The target was small ribosomal subunit protein uS17: MSVRDIGIDVTKPAGTCSDAKCPFHGTLPVRGRVFKGEVISSLAAKSATVRWEFAQFVTKYERYARRNTKVVAYSPSCIGAKKGDIVRVAECRPLSKTKRFVVIEKVTAGEKK

The starting nanobody, numbered sequentially like the target, was: QVQLVESGGGLVQTGGSLRLSCAASGRTDSIKYMGWFRQAPGKEREFVSSILLDYGGTFYANSVKGRFTISRDNAKNTVYLQMNSLKAEDTAVYYCAADDSDGYLYYKARAYDYWGQGTQVTVSS

Predicted complex (target, then binder):
């Protein structure tokens, strides 16, 4: 079973799956921005809650404050993202009311070194 | 790719100061944030400080707040860590790290793709 080229330079999954929503083994197109985040929950099937942080300028104090964003991402089984993993997620078409991201890579130490 | 080279480490007495430098080369225009981590023998690598190159926001581990200051040059390719009021517990190899991803996990070592080779800081009592 061949792995689709999703147009983003990531380590392709080692595993396989038959899910139509998988960007590598199904047909889900990915586009837009790619974010790096941490999986904080993976209890729901094929879903992962991923968070990352950003700096937001707070006009009242004229300084930046730490903020964070949490998204619910589709989590393909072939990637196997688990709580505590560092992952890349890409924007995709709405898969549900709250699910507009898909996990496309599990970041492992030494991959770009 | 991005290469990082640290400098400025050395031996210093408690209460002293050192300034570390980290020079980035290669595809430096893609870097979104840079940070400092440290690792003492037998311990895990721990977050020290980071700077967001787009916004200039700075962040510090609680153990170094008020003593360490992170800054950058105007070209955004060199980052400094001014370390004041040094303590024996600051003894470690200090590593510079950089990442080019949207979404900041600046306190997580595993989130950084690019690393320097480290510079030793030793604080004697």

All structures and outcomes here came from computation, and no affinity was measured.

The first step introduced L105D/Y112F into the starting nanobody, which served as the template. In CDR3, L105 had rested against target K36, G37, E38, W52 and I86, while Y112 had no stable contact. Computed binding went down sharply, and no reliable complex emerged. Aspartate probably suited neither this partly nonpolar patch nor the charge of E38.

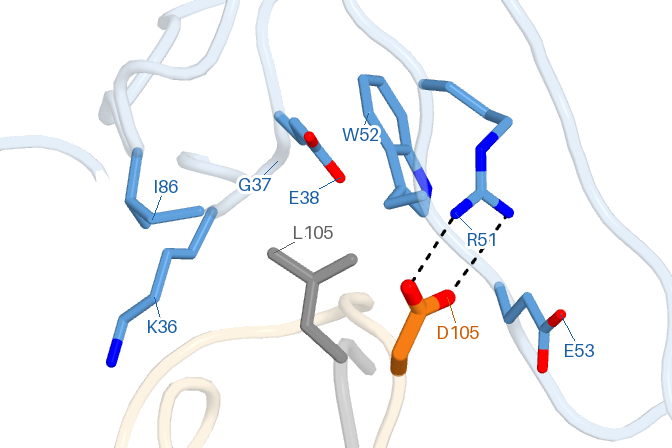
Binder L105D near target K36, E38, W52 and I86, with the old side chain gray, the new one orange and target residues blue. Dashes in these pictures mark polar contacts in a single prediction; a bond that most other predictions lack is treated as absent in the text.

The second step was D29S/L52Y/Y104F. D29 in CDR1 had no lasting partner, L52 in CDR2 touched target A55, and Y104 in CDR3 lay against target E53 and F54, hydrogen bonding to E53 backbone to backbone. The mutations were predicted to impair binding. The pose was uncertain, leaving both added bulk at 52 and the missing hydroxyl at 104 as possible causes.

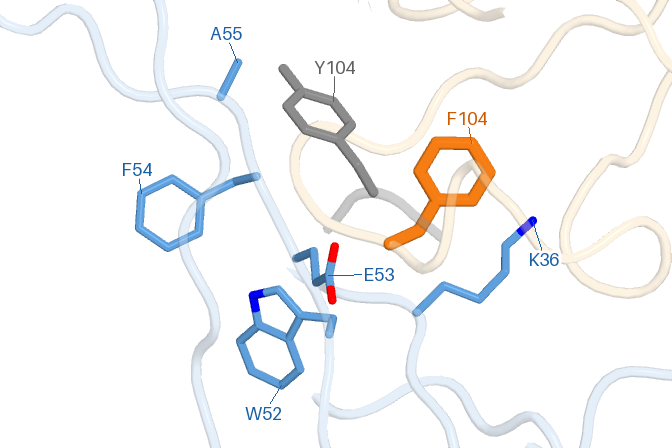
Binder Y104F beside target E53 and F54.

Y104N/D113E changed the same tyrosine along with CDR3 residue D113, which formed salt bridges with target K36 and R88. Computed binding went down, with no dependable pose. Asparagine offered less packing surface, and the longer glutamate may have misplaced its charge.

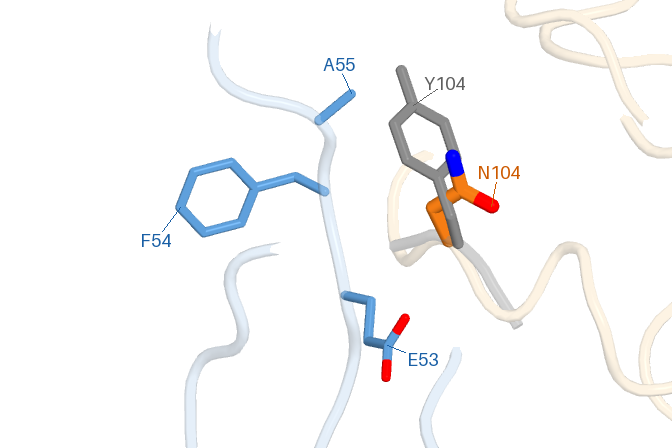
Binder Y104N near target E53, F54 and A55.

Next came S101E/L105M in CDR3. S101 had touched and hydrogen bonded to target K36, which also bordered the L105 patch. This step was predicted to impair binding severely and gave no trustworthy complex. Although both replacements looked chemically compatible, the site may have needed the small serine or the branched leucine.

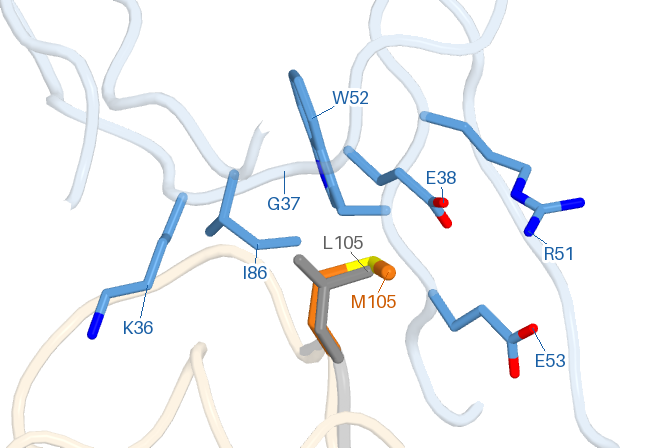
Binder L105M among target K36, E38, W52 and I86.

D99Q/Y104K/R110Y altered the CDR3 salt bridge from D99 to target K36, the Y104 contact with target E53 and F54, and the packing of R110 against target I86. Computed binding fell steeply, and the binder could not be placed reliably. Neutralizing an acid that faced K36 was one plausible cause.

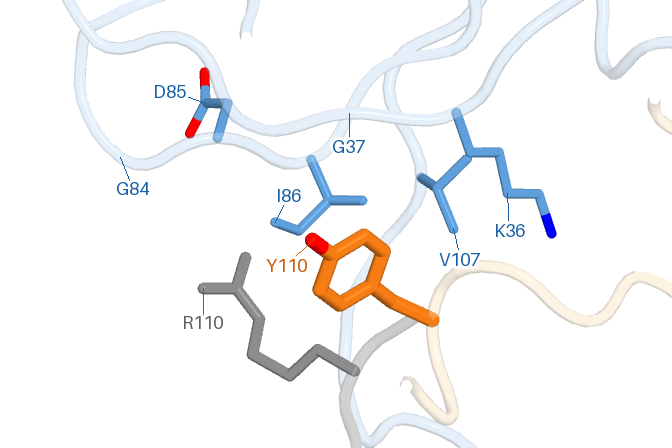
Binder R110Y near target G84, D85 and I86.

In D99N/G103T/Y106W, the bridge to target K36 was changed again. G103 had only grazed target F35, K36, W52 and E53, while Y106 hydrogen bonded to E53 and lay against both it and target R66. Predicted binding went down, without a settled pose. Lost charge, a stiffer loop or a larger ring could each have contributed.

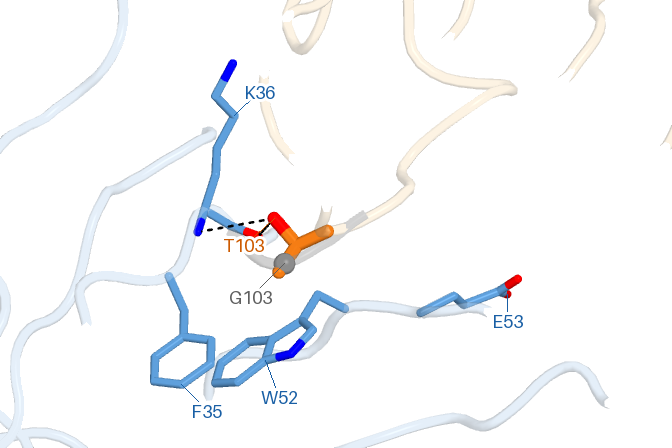
Binder G103T near target F35, K36, W52 and E53.

The seventh step, Y107R/A111P, also lay in CDR3. Y107 had hydrogen bonded to target R51 and E53, and the backbone of A111 to target K36. The pair was predicted to impair binding greatly, and no credible complex resulted. Proline restricts backbone geometry and may have distorted the loop beside K36.

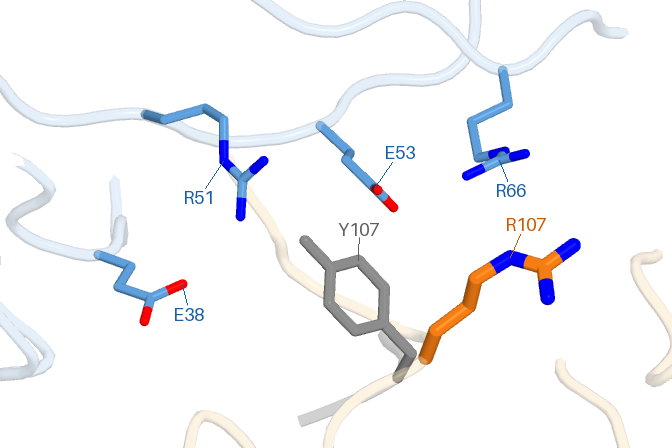
Binder Y107R near target E38, R51, E53 and R66.

I31L/D54Y/D102Y changed I31 in CDR1 and D54 in CDR2, neither in steady contact, and D102 in CDR3, which touched target F35 and shared a backbone hydrogen bond with target K36. Computed binding was essentially unchanged, and the template was kept. Y102 lay against target R33 and F35 without that bond, while L31 and Y54 found no partners. Binder K108 gained packing with target E38, and L105 lost it with target W52, so gains and losses may have cancelled.

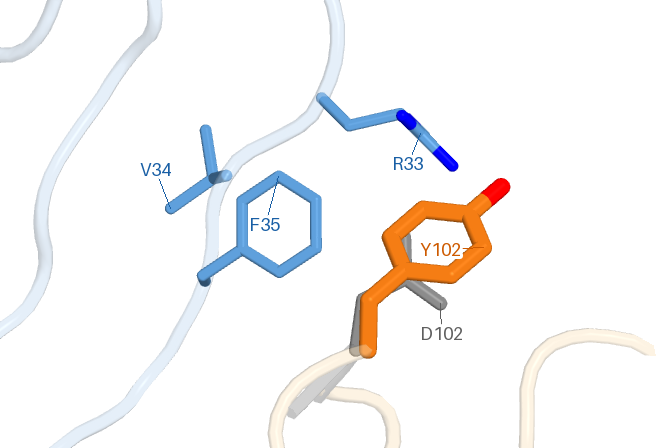
Binder D102Y beside target R33, V34 and F35.

Y55K/L105G/Y106A replaced CDR2 residue Y55, which leaned on target Y64, together with L105 on the patch around target W52 and Y106 by target E53 and R66. There was a large drop in computed binding and no reliable pose. Much packing surface had been removed, the leucine's presumably being important.

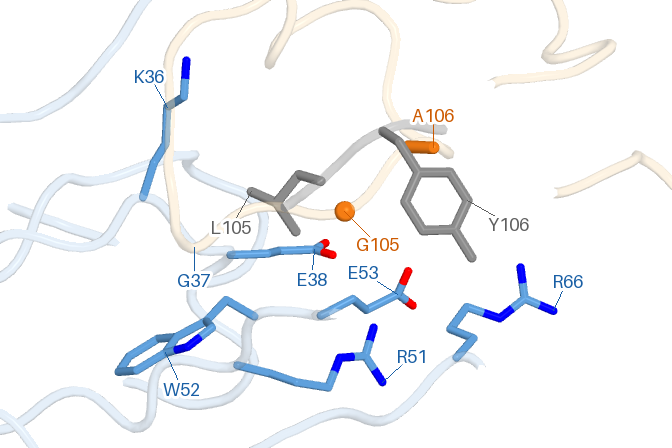
Binder L105G/Y106A facing target K36, W52, E53 and R66.

The tenth step combined Y55F/D99L, at the residues contacting target Y64 and K36, respectively. It was predicted to impair binding heavily, leaving the pose unresolved. Phenylalanine kept the ring, whereas leucine could form no salt bridge, making the mutation at 99 the likelier cause.

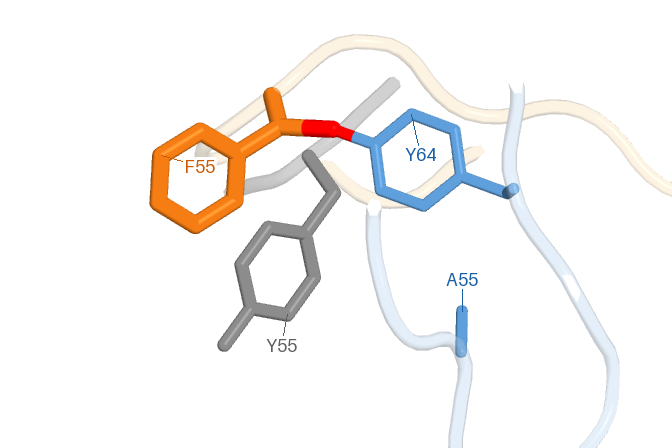
Binder Y55F beside target A55 and Y64.

With L52F/Y107D/D113E, the affected contacts were L52 with target A55, Y107 with target R51 and E53, and D113 with target K36 and R88. Computed binding went down, and no firm pose was found. An aromatic at 52 and glutamate at 113 had each accompanied earlier losses, but neither was tested alone.

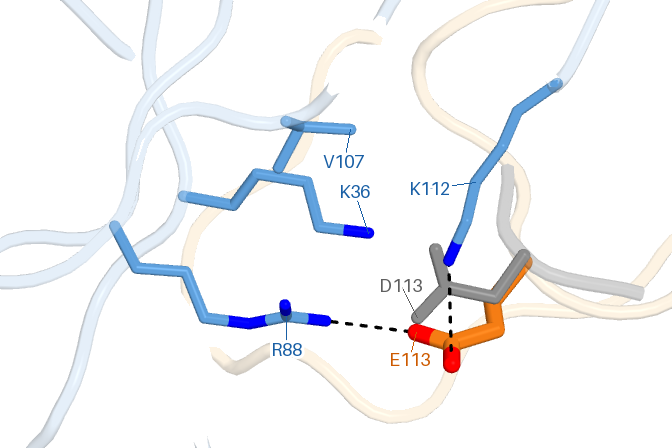
Binder D113E near target K36 and R88.

Y55N/S101G shortened the side chain resting on target Y64 and removed the hydroxyl bonded to target K36. Predicted binding declined markedly, with no convincing complex. Losing either the aromatic packing or the hydrogen bond might have been responsible.

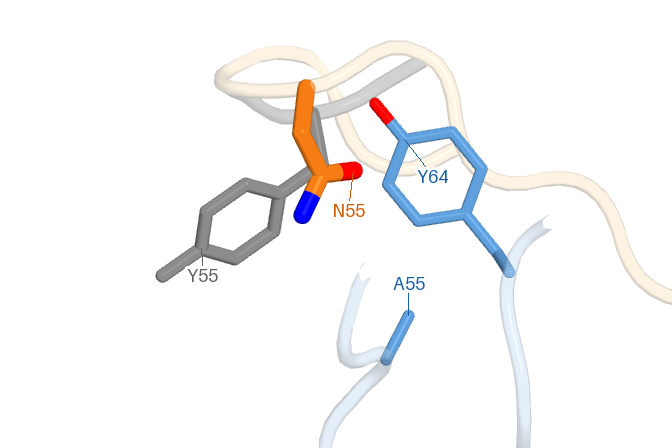
Binder Y55N beside target A55 and Y64.

G57I/F59R/Y107R followed. In CDR2, G57 had no stable contact and F59 lay against target A55 and R66, while Y107 bonded to target R51 and E53. Computed binding went up, and this design became the template. I57 reached target Y64, and R59 formed a salt bridge with E53 while packing against R66 despite their like charges. R107 had no steady partner, and L52 loosened from A55. The new CDR2 contacts probably outweighed the losses, and the tolerance of R107 here pointed to proline as the problem in the seventh step.

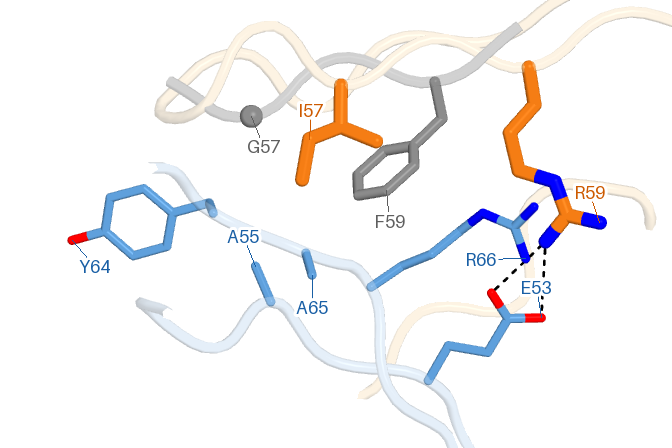
Binder G57I/F59R near target E53, Y64, A65 and R66.

L52Y/R110N was applied to this new template, where L52 merely brushed target A55, and R110 touched target I86 and hydrogen bonded to the backbone of target G84. The step was predicted to impair binding strongly and yielded no dependable pose. A ring at 52 had again accompanied a loss, perhaps through crowding.

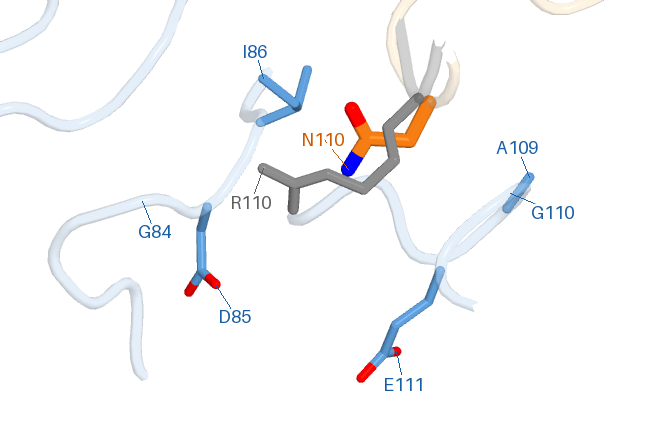
Binder R110N near target G84, D85 and I86.

L52Y/Y104F/R110N repeated those mutations, near target A55, G84 and I86, and also removed the hydroxyl of Y104, which lay against target E53 and F54. Computed binding again fell far below the template's, with the pose undetermined. Any effect of F104 could not be separated from that of the shared pair.

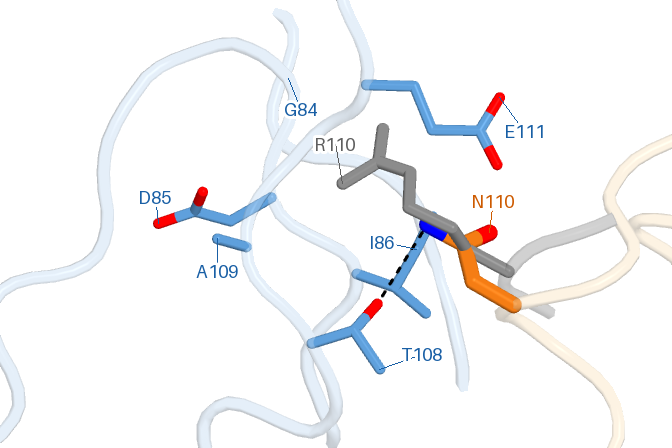
Binder R110N with target G84, I86 and E111.

Y104L/A111S changed two residues whose backbones bonded to target E53 and K36, respectively; Y104 also packed against E53 and target F54. The mutations were predicted to impair binding. Both backbone bonds survived, but L104 lost the tyrosine's packing, and L105 came away from target K36 and I86. Another backbone bond to K36 shifted from binder D102 to G103, while D102 gained a contact with target R33 and Y106 a hydrogen bond to target R66. The ring at 104 may have helped seat the loop.

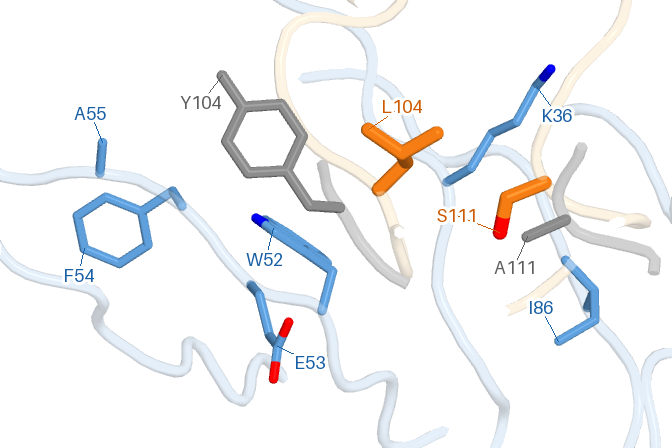
Binder Y104L/A111S near target K36, E53, F54 and I86.

In Y106D/R110N, the tyrosine being replaced lay against target E53, and the arginine contacted target G84 and I86. This step was predicted to improve binding, and it became the template. D106 formed a salt bridge with target R66, though it also sat near the like-charged E53. N110 kept the I86 contact without the G84 bond, and L52 now touched R66. Binder R59 and D106 thus offered opposite charges to E53 and R66, a likely source of the gain. Since N110 was tolerated here, Y52 became the stronger suspect in the earlier losses.

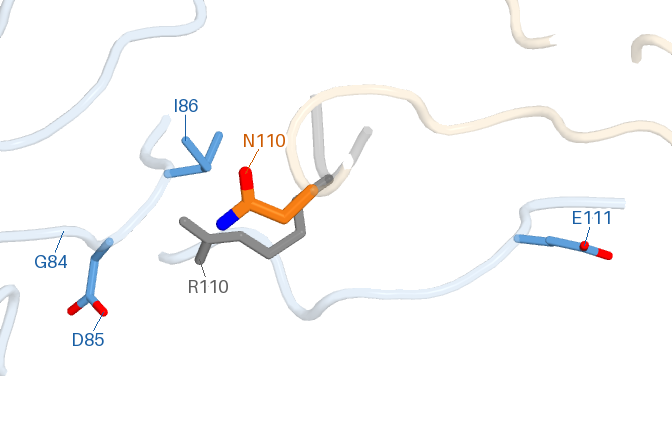
Binder R110N beside target G84, D85 and I86.

S50G/R59Y changed two CDR2 residues: S50 made only glancing contact with target R66, while R59 packed against it and bridged to target E53. Computed binding went down sharply, and the template was retained. G50 had no stable contact, Y59 scarcely reached R66, and the bridge to E53 was gone. L52 also lost its R66 contact, and binder R107 came near that like charge. Without R59, the repulsion between binder D106 and E53 was probably no longer offset.

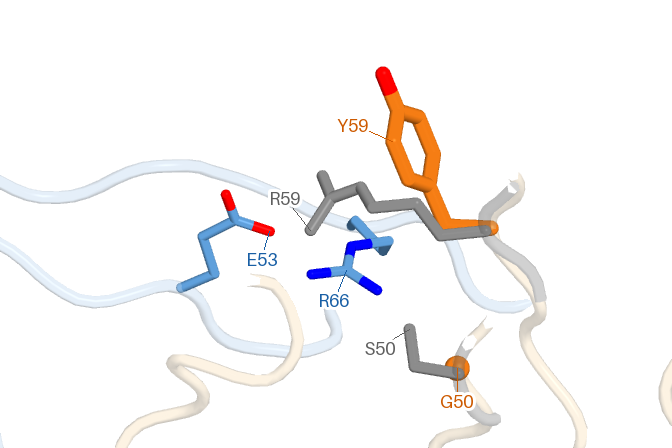
Binder S50G/R59Y near target E53 and R66.

The best design carried G57I/F59R/Y106D/Y107R/R110N. Its predicted binding was far better than that of the starting nanobody, and its interface was modelled with moderate confidence.

Its sequence was: QVQLVESGGGLVQTGGSLRLSCAASGRTDSIKYMGWFRQAPGKEREFVSSILLDYGITRYANSVKGRFTISRDNAKNTVYLQMNSLKAEDTAVYYCAADDSDGYLDRKANAYDYWGQGTQVTVSS

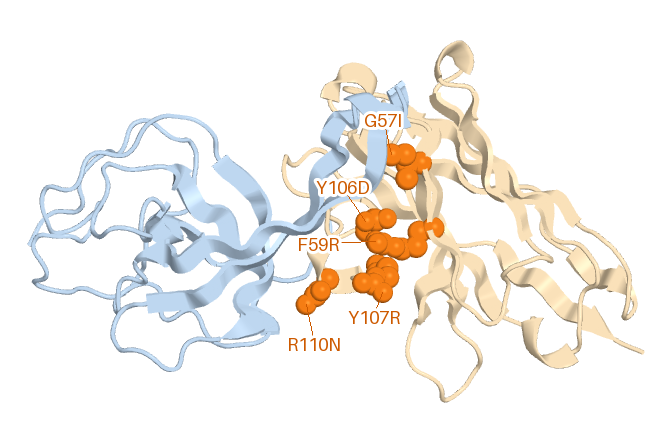
The final complex, with the target pale blue, the binder pale orange and side chains differing from the start as orange spheres.

The predictions favored a CDR3 that surrounded target K36 with short acids at 99 and 113, a serine at 101 and backbone bonds from 102 and 111. Binder D113 also paired with target R88, and K108 with target E38. Tyrosine was preferred at 104, against target E53 and F54, and leucine at 105, against target W52 and I86. Near target Y64, the models favored tyrosine at 55 and a hydrophobic side chain, isoleucine, at 57. Target E53 and R66 were best matched by arginine at 59 with aspartate at 106. The side chains at 102, 107 and 110 appeared more negotiable.

The predictions argued against aromatics at 52, neutral residues at 99, glutamate at 113, proline at 111, replacing Y55, S101, Y104 or L105, and removing R59 once D106 was present. Because every step combined mutations, these preferences remained inferences about individual positions.